# Side-chain edits in a minibinder against a Parcubacteria nucleotide hydrolase

The starting design is a 92-residue minibinder that lays two helices against the strands and loops of oxidized purine nucleoside triphosphate hydrolase from the Parcubacteria group. All structures and binding outcomes here are computed, and none rests on an affinity measurement.

Target sequence: MDYPIKNNTTLCYIINSNSEVLLIMKKRGFGAGKWNGPGGKVKNGEDIKESVIREVKEEIGVQIINPQHLGYIEFIWSLSQNNQRCYIYLAREFSGEPKESDECLPQWFKLDQIPYDQMWDDDKYWYPEALAGRPIKKRFFFDKNNKVISHKNI

Starting binder sequence: MTEEEKKKYKKEIDKDIDEVVLLMLDYVFEKGRPNMSDEEYDENAEMVFEFILEALKEGYSKGLLKKIKKKYPKAYKFMLKNYGEEFKKYLK

On binder helix 1, I13, D16 and I17 gather around target M1, V20 meets target F141, and M24 and Y27 rest on target I149. Binder Y27 and N44, the latter on helix 2, hydrogen-bond to target D143, while binder E43, N44 and M47 contact target K144. Further along helix 2, F51 and E54 lie against the target's S78–S80 loop.

Each step edits the template, meaning the best design so far, and is compared with it.

## Step 1: Y27→K/F51→L

Y27→K/F51→L gives a large predicted loss, and the model cannot place the variant reliably. In the template, binder Y27 hydrogen-bonds to target D143 and covers I149, while binder F51 lies on target S78 and L79. Both aromatic rings go at once, so the loss cannot be assigned to either.

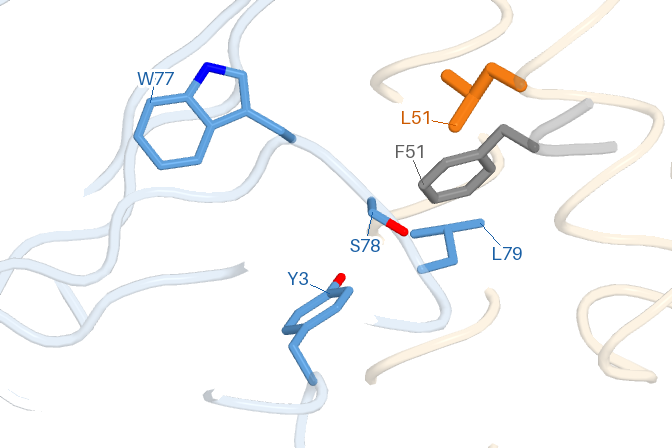
F51→L near target Y3, W77, S78 and L79, with the old side chain gray, the new one orange and target residues blue. Throughout, dashed lines are the polar contacts of just the one model drawn; a bond that most other predictions lack is treated as absent in the text.

## Step 2: D16→Y

With D16→Y, the binder is far less likely to bind, by the model, and its placement becomes uncertain. Binder D16 touches target M1 and hydrogen-bonds to its backbone. A bulky tyrosine may be unable to reproduce that compact polar contact at the end of the target chain.

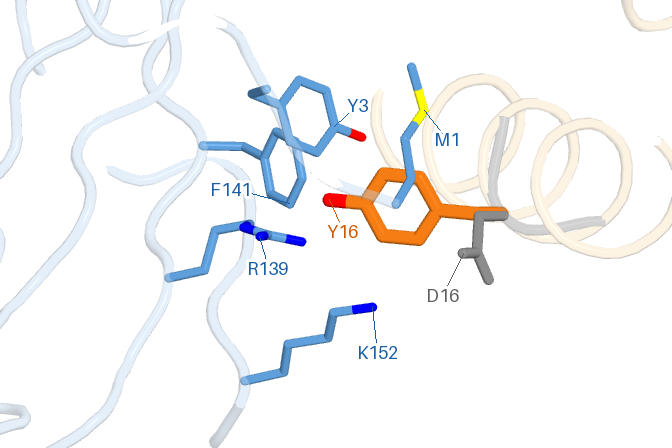
D16→Y laid onto the earlier design's pose, with target M1, Y3, R139, F141 and K152.

## Step 3: L53→K

L53→K is a predicted loss. Neither residue keeps a consistent contact with the target, so the interface offers no explanation. One possibility is that the leucine supports the binder's own fold better than a charged side chain does.

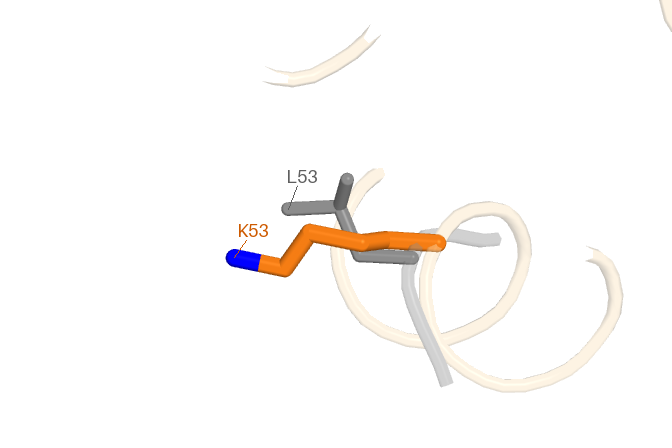
L53→K, with no target residue near enough to be drawn.

## Step 4: V20→D

V20→D leaves predicted binding essentially unchanged. Like valine, binder D20 touches target F141, but it also contacts and hydrogen-bonds to Y3 and forms salt bridges with R139 and K152. Binder I17 reaches target L79, and binder L23 reaches target S150 and K152.

Meanwhile, binder Y27 and N44 lose their hydrogen bonds to target D143. The new interactions appear to be offset by those given up, and the template keeps V20.

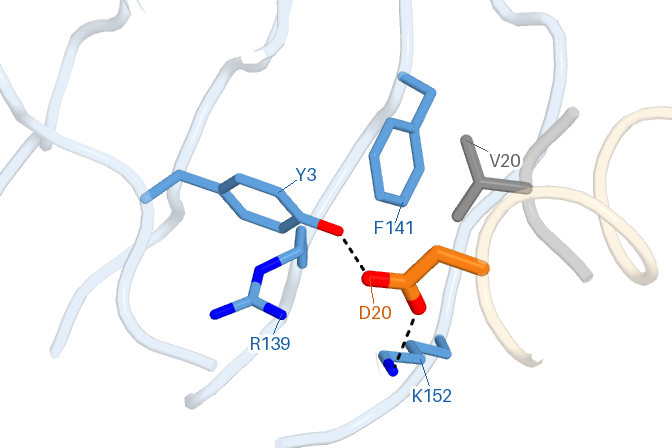
V20→D with target Y3, R139, F141 and K152.

## Step 5: A55→T

A large predicted loss follows A55→T, and no dependable binding position is found. Binder A55 only grazes target L79, so little direct contact is at stake. Threonine is larger, branches close to the backbone and favors helices less, so it may crowd this spot or disturb helix 2.

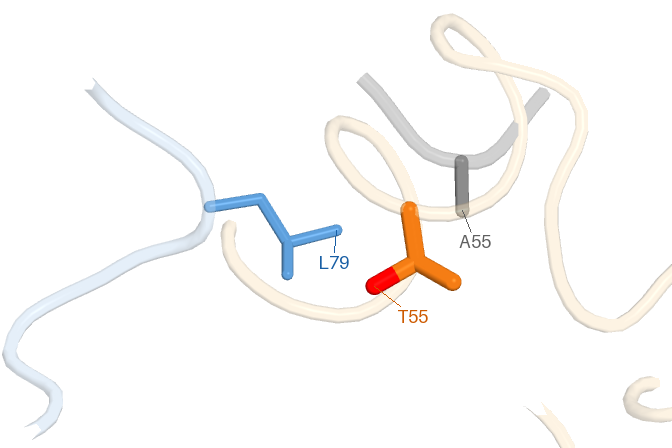
A55→T beside target L79.

## Step 6: V20→M

The model rates V20→M far less likely to bind and cannot settle on its placement. Methionine keeps the nonpolar character that valine presents to target F141, but is longer and more flexible. Since the short aspartate is tolerated, length seems a more likely problem than polarity.

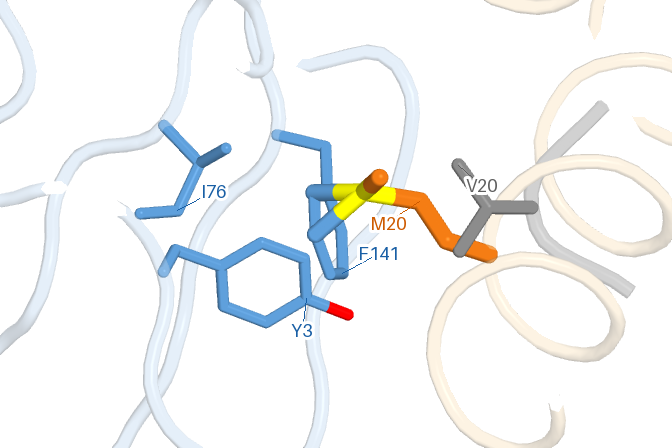
V20→M with target Y3, I76 and F141.

## Step 7: E54→D

E54→D yields a predicted gain and becomes the template. Binder D54 still touches target L79 and hydrogen-bonds to S80, although it gives up the glutamate's hydrogen bond to the L79 backbone. Binder I17 now reaches L79 too. The shorter side chain may let the loop sit more snugly against the binder while keeping a carboxylate at S80.

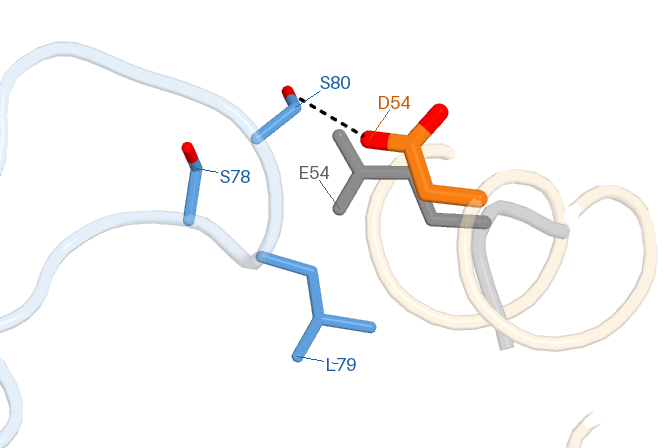
E54→D with target S78, L79 and S80.

## Step 8: E58→M

Adding E58→M makes the design more likely to bind, by the model, and the edit joins D54 in the template. Binder E58 has no lasting target contact, whereas M58, a helical turn beyond D54, lies against target L79 and S80. Its flexible, nonpolar side chain plausibly helps bury the leucine. Elsewhere, binder M24 gains contact with target F141, and binder D16 loses its packing against target M1 but keeps the backbone hydrogen bond.

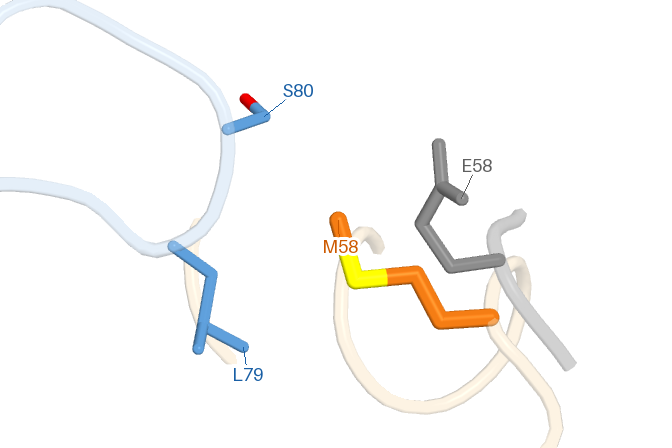
E58→M with target L79 and S80.

## Step 9: Y27→I/D54→L

For Y27→I/D54→L the predicted loss is large, and the complex has no reliable arrangement. Neither new side chain can form the hydrogen bond of the one it replaces, from binder Y27 to target D143 or from binder D54 to target S80. Either edit, or both, could be responsible.

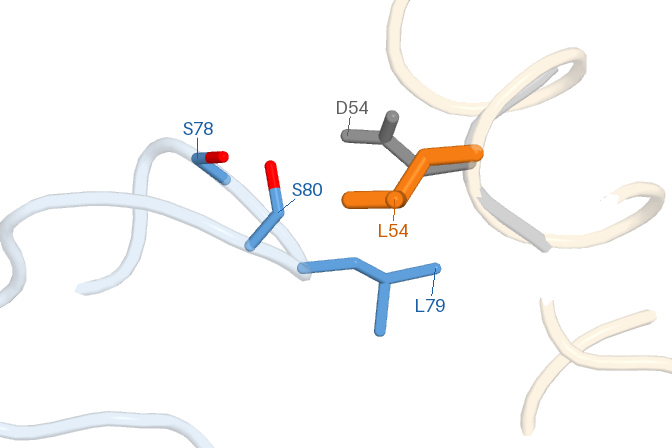
D54→L laid onto the earlier design's pose, with target S78, L79 and S80.

## Step 10: D54→G

D54→G alone produces a large predicted loss and leaves the binding position unresolved. Glycine has no side chain to rest on target L79 or hydrogen-bond to S80. Its backbone flexibility may also loosen helix 2.

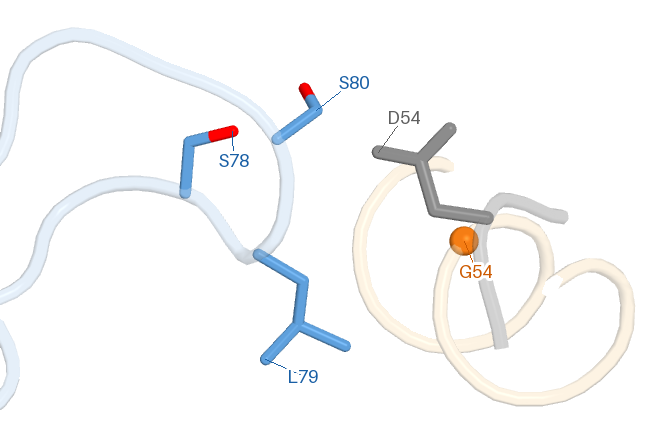
D54→G with target S78, L79 and S80.

## Step 11: D16→G/V20→L

The D16→G/V20→L variant is much less likely to bind, by the model, and is not docked with any certainty. Glycine removes the binder side chain that hydrogen-bonds to target M1, and leucine extends further than valine at the contact with target F141. The result fits the earlier losses at both positions but does not separate their effects.

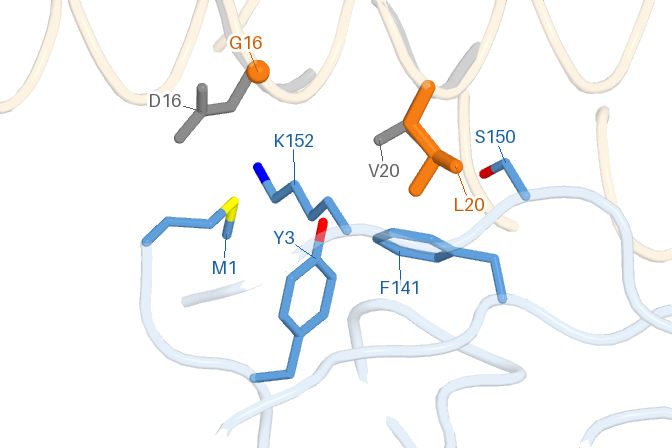
D16→G/V20→L laid onto the earlier design's pose, with target M1, Y3, F141, S150 and K152.

## Step 12: D54→I

D54→I brings a large predicted loss, with no trustworthy placement. Isoleucine could in principle pack against target L79, but it has no polar group for S80. Nonpolar bulk does not seem to substitute for the aspartate.

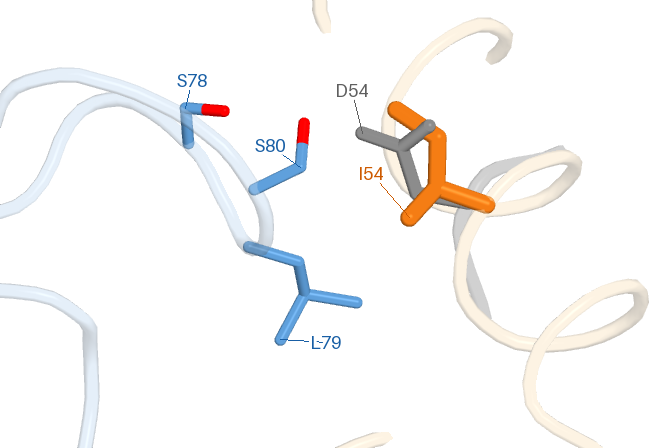
D54→I laid onto the earlier design's pose, with target S78, L79 and S80.

## Step 13: D54→N

With D54→N, the predicted loss is large. Binder N54 merely brushes target L79 and S80, and the hydrogen bond to S80 disappears. Other contacts present in the template also go: binder E40 with target N145, F51 with target Y3, and M58 with target S80. New packing of binder D16 on target M1 and binder M47 on target I149 does not compensate.

Asparagine is nearly the same shape as aspartate but is neutral. This suggests that the carboxylate itself matters, perhaps as a stronger hydrogen-bond acceptor.

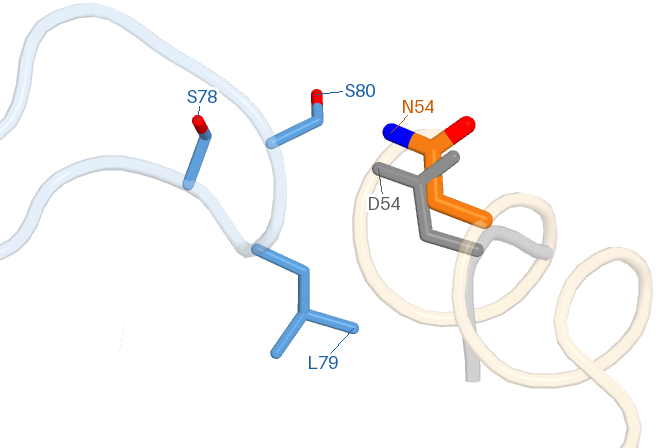
D54→N with target S78, L79 and S80.

## Step 14: M47→Q/A55→Q

By the model, M47→Q/A55→Q makes binding far less likely, and the variant's position is uncertain. Binder M47 rests against target D143 and K144, where glutamine would offer similar length but less nonpolar surface. The other glutamine enlarges binder position 55 beside target L79, where threonine is already unfavorable. Neither edit is tested alone.

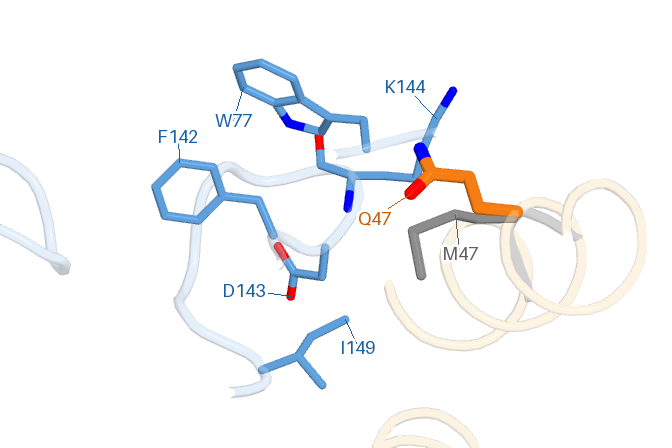
M47→Q laid onto the earlier design's pose, with target W77, F142, D143, K144 and I149.

## Step 15: Y27→Q

Y27→Q results in a large predicted loss, and the model finds no convincing way to seat the binder. This edit isolates position 27. Glutamine can donate a hydrogen bond, but it lacks the reach and flat surface with which tyrosine both bonds to target D143 and covers I149. That combination is probably what the site needs.

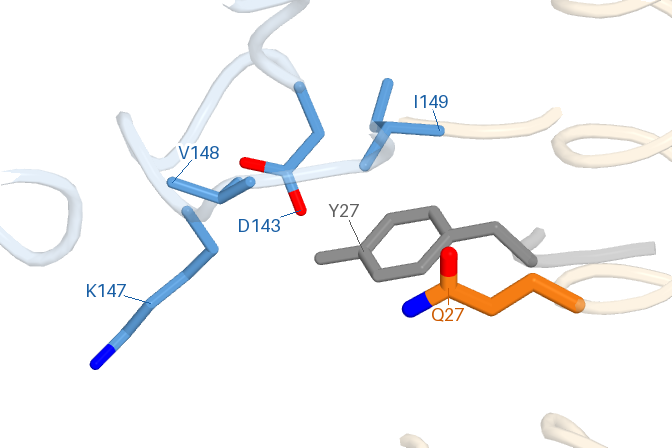
Y27→Q with target D143, K147, V148 and I149.

## Step 16: Y27→N/D54→Q

Pairing Y27→N with D54→Q gives a large predicted loss and an unreliable placement. The binder loses its aromatic ring at target D143 and I149, and its carboxylate at target S80. The effects are confounded, but the outcome agrees with the single amide substitutions at both positions.

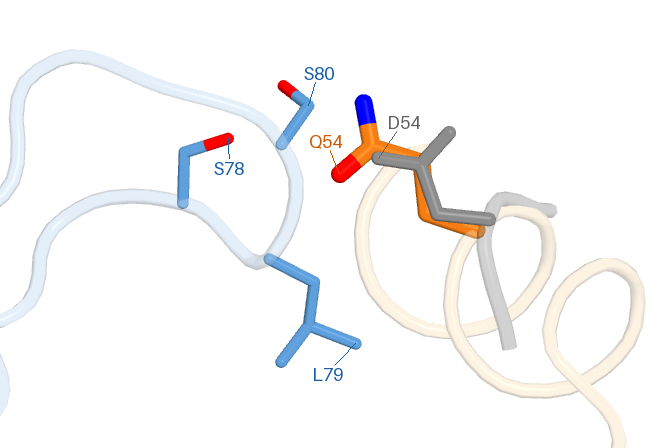
D54→Q with target S78, L79 and S80.

## Step 17: V20→I/L23→E

V20→I/L23→E is a predicted gain, and both edits enter the template. Binder I20 keeps the contact with target F141, adding a carbon while retaining valine's branching near the backbone. Binder L23 makes only marginal contact with target I149 and S150, whereas E23 hydrogen-bonds to S150. A slightly fuller nonpolar contact and a new polar one could each help, and their shares are unknown.

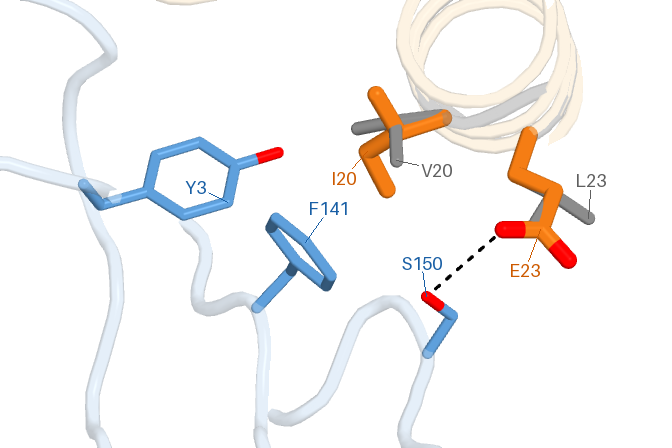
V20→I/L23→E with target Y3, F141 and S150.

## The design with V20→I/L23→E/E54→D/E58→M

The best design overall carries the edits of steps 7, 8 and 17. It is far more likely to bind than the starting design, by the model, and its interface is predicted with confidence.

Final binder sequence: MTEEEKKKYKKEIDKDIDEIVLEMLDYVFEKGRPNMSDEEYDENAEMVFEFILDALKMGYSKGLLKKIKKKYPKAYKFMLKNYGEEFKKYLK

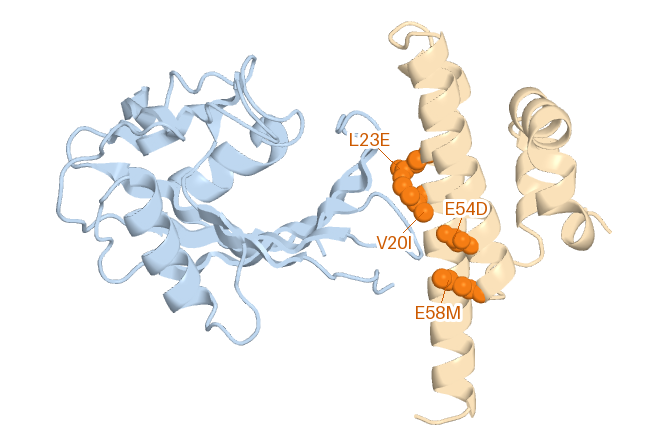
The whole final complex, with the target pale blue, the binder pale orange and the side chains that differ from the start as orange spheres.

## What the predictions favor against this target

At the target's S78–S80 loop, the predictions favor a carboxylate on binder position 54 that hydrogen-bonds to S80, with aspartate ahead of glutamate. Nonpolar side chains surround it: F51 lies on target Y3, S78 and L79, and M58 on L79 and S80. Neutral replacements at position 54 are best avoided, even asparagine, and neighboring position 55 appears to need a residue as small as alanine.

Around target D143, K144 and I149, tyrosine is favored at binder position 27, where it supplies both a ring and a hydrogen bond. Binder N44 hydrogen-bonds to D143 and the K144 backbone, and M47 adds nonpolar contact. Binder E43 and E40, untested here, touch target K144 and N145. Salt bridges gained elsewhere bring no predicted benefit when the hydrogen bonds to D143 are lost.

At target F141, the favored designs place valine or isoleucine at binder position 20, with M24 alongside, and the best also has E23 bonded to target S150. Aspartate is tolerated at position 20, while the longer methionine is not. Near target M1, binder I13 provides packing, and D16 is preferred to a bulky aromatic. Away from the interface, the predictions favor leucine over lysine at binder position 53, so even positions without target contacts cannot be assumed free to change.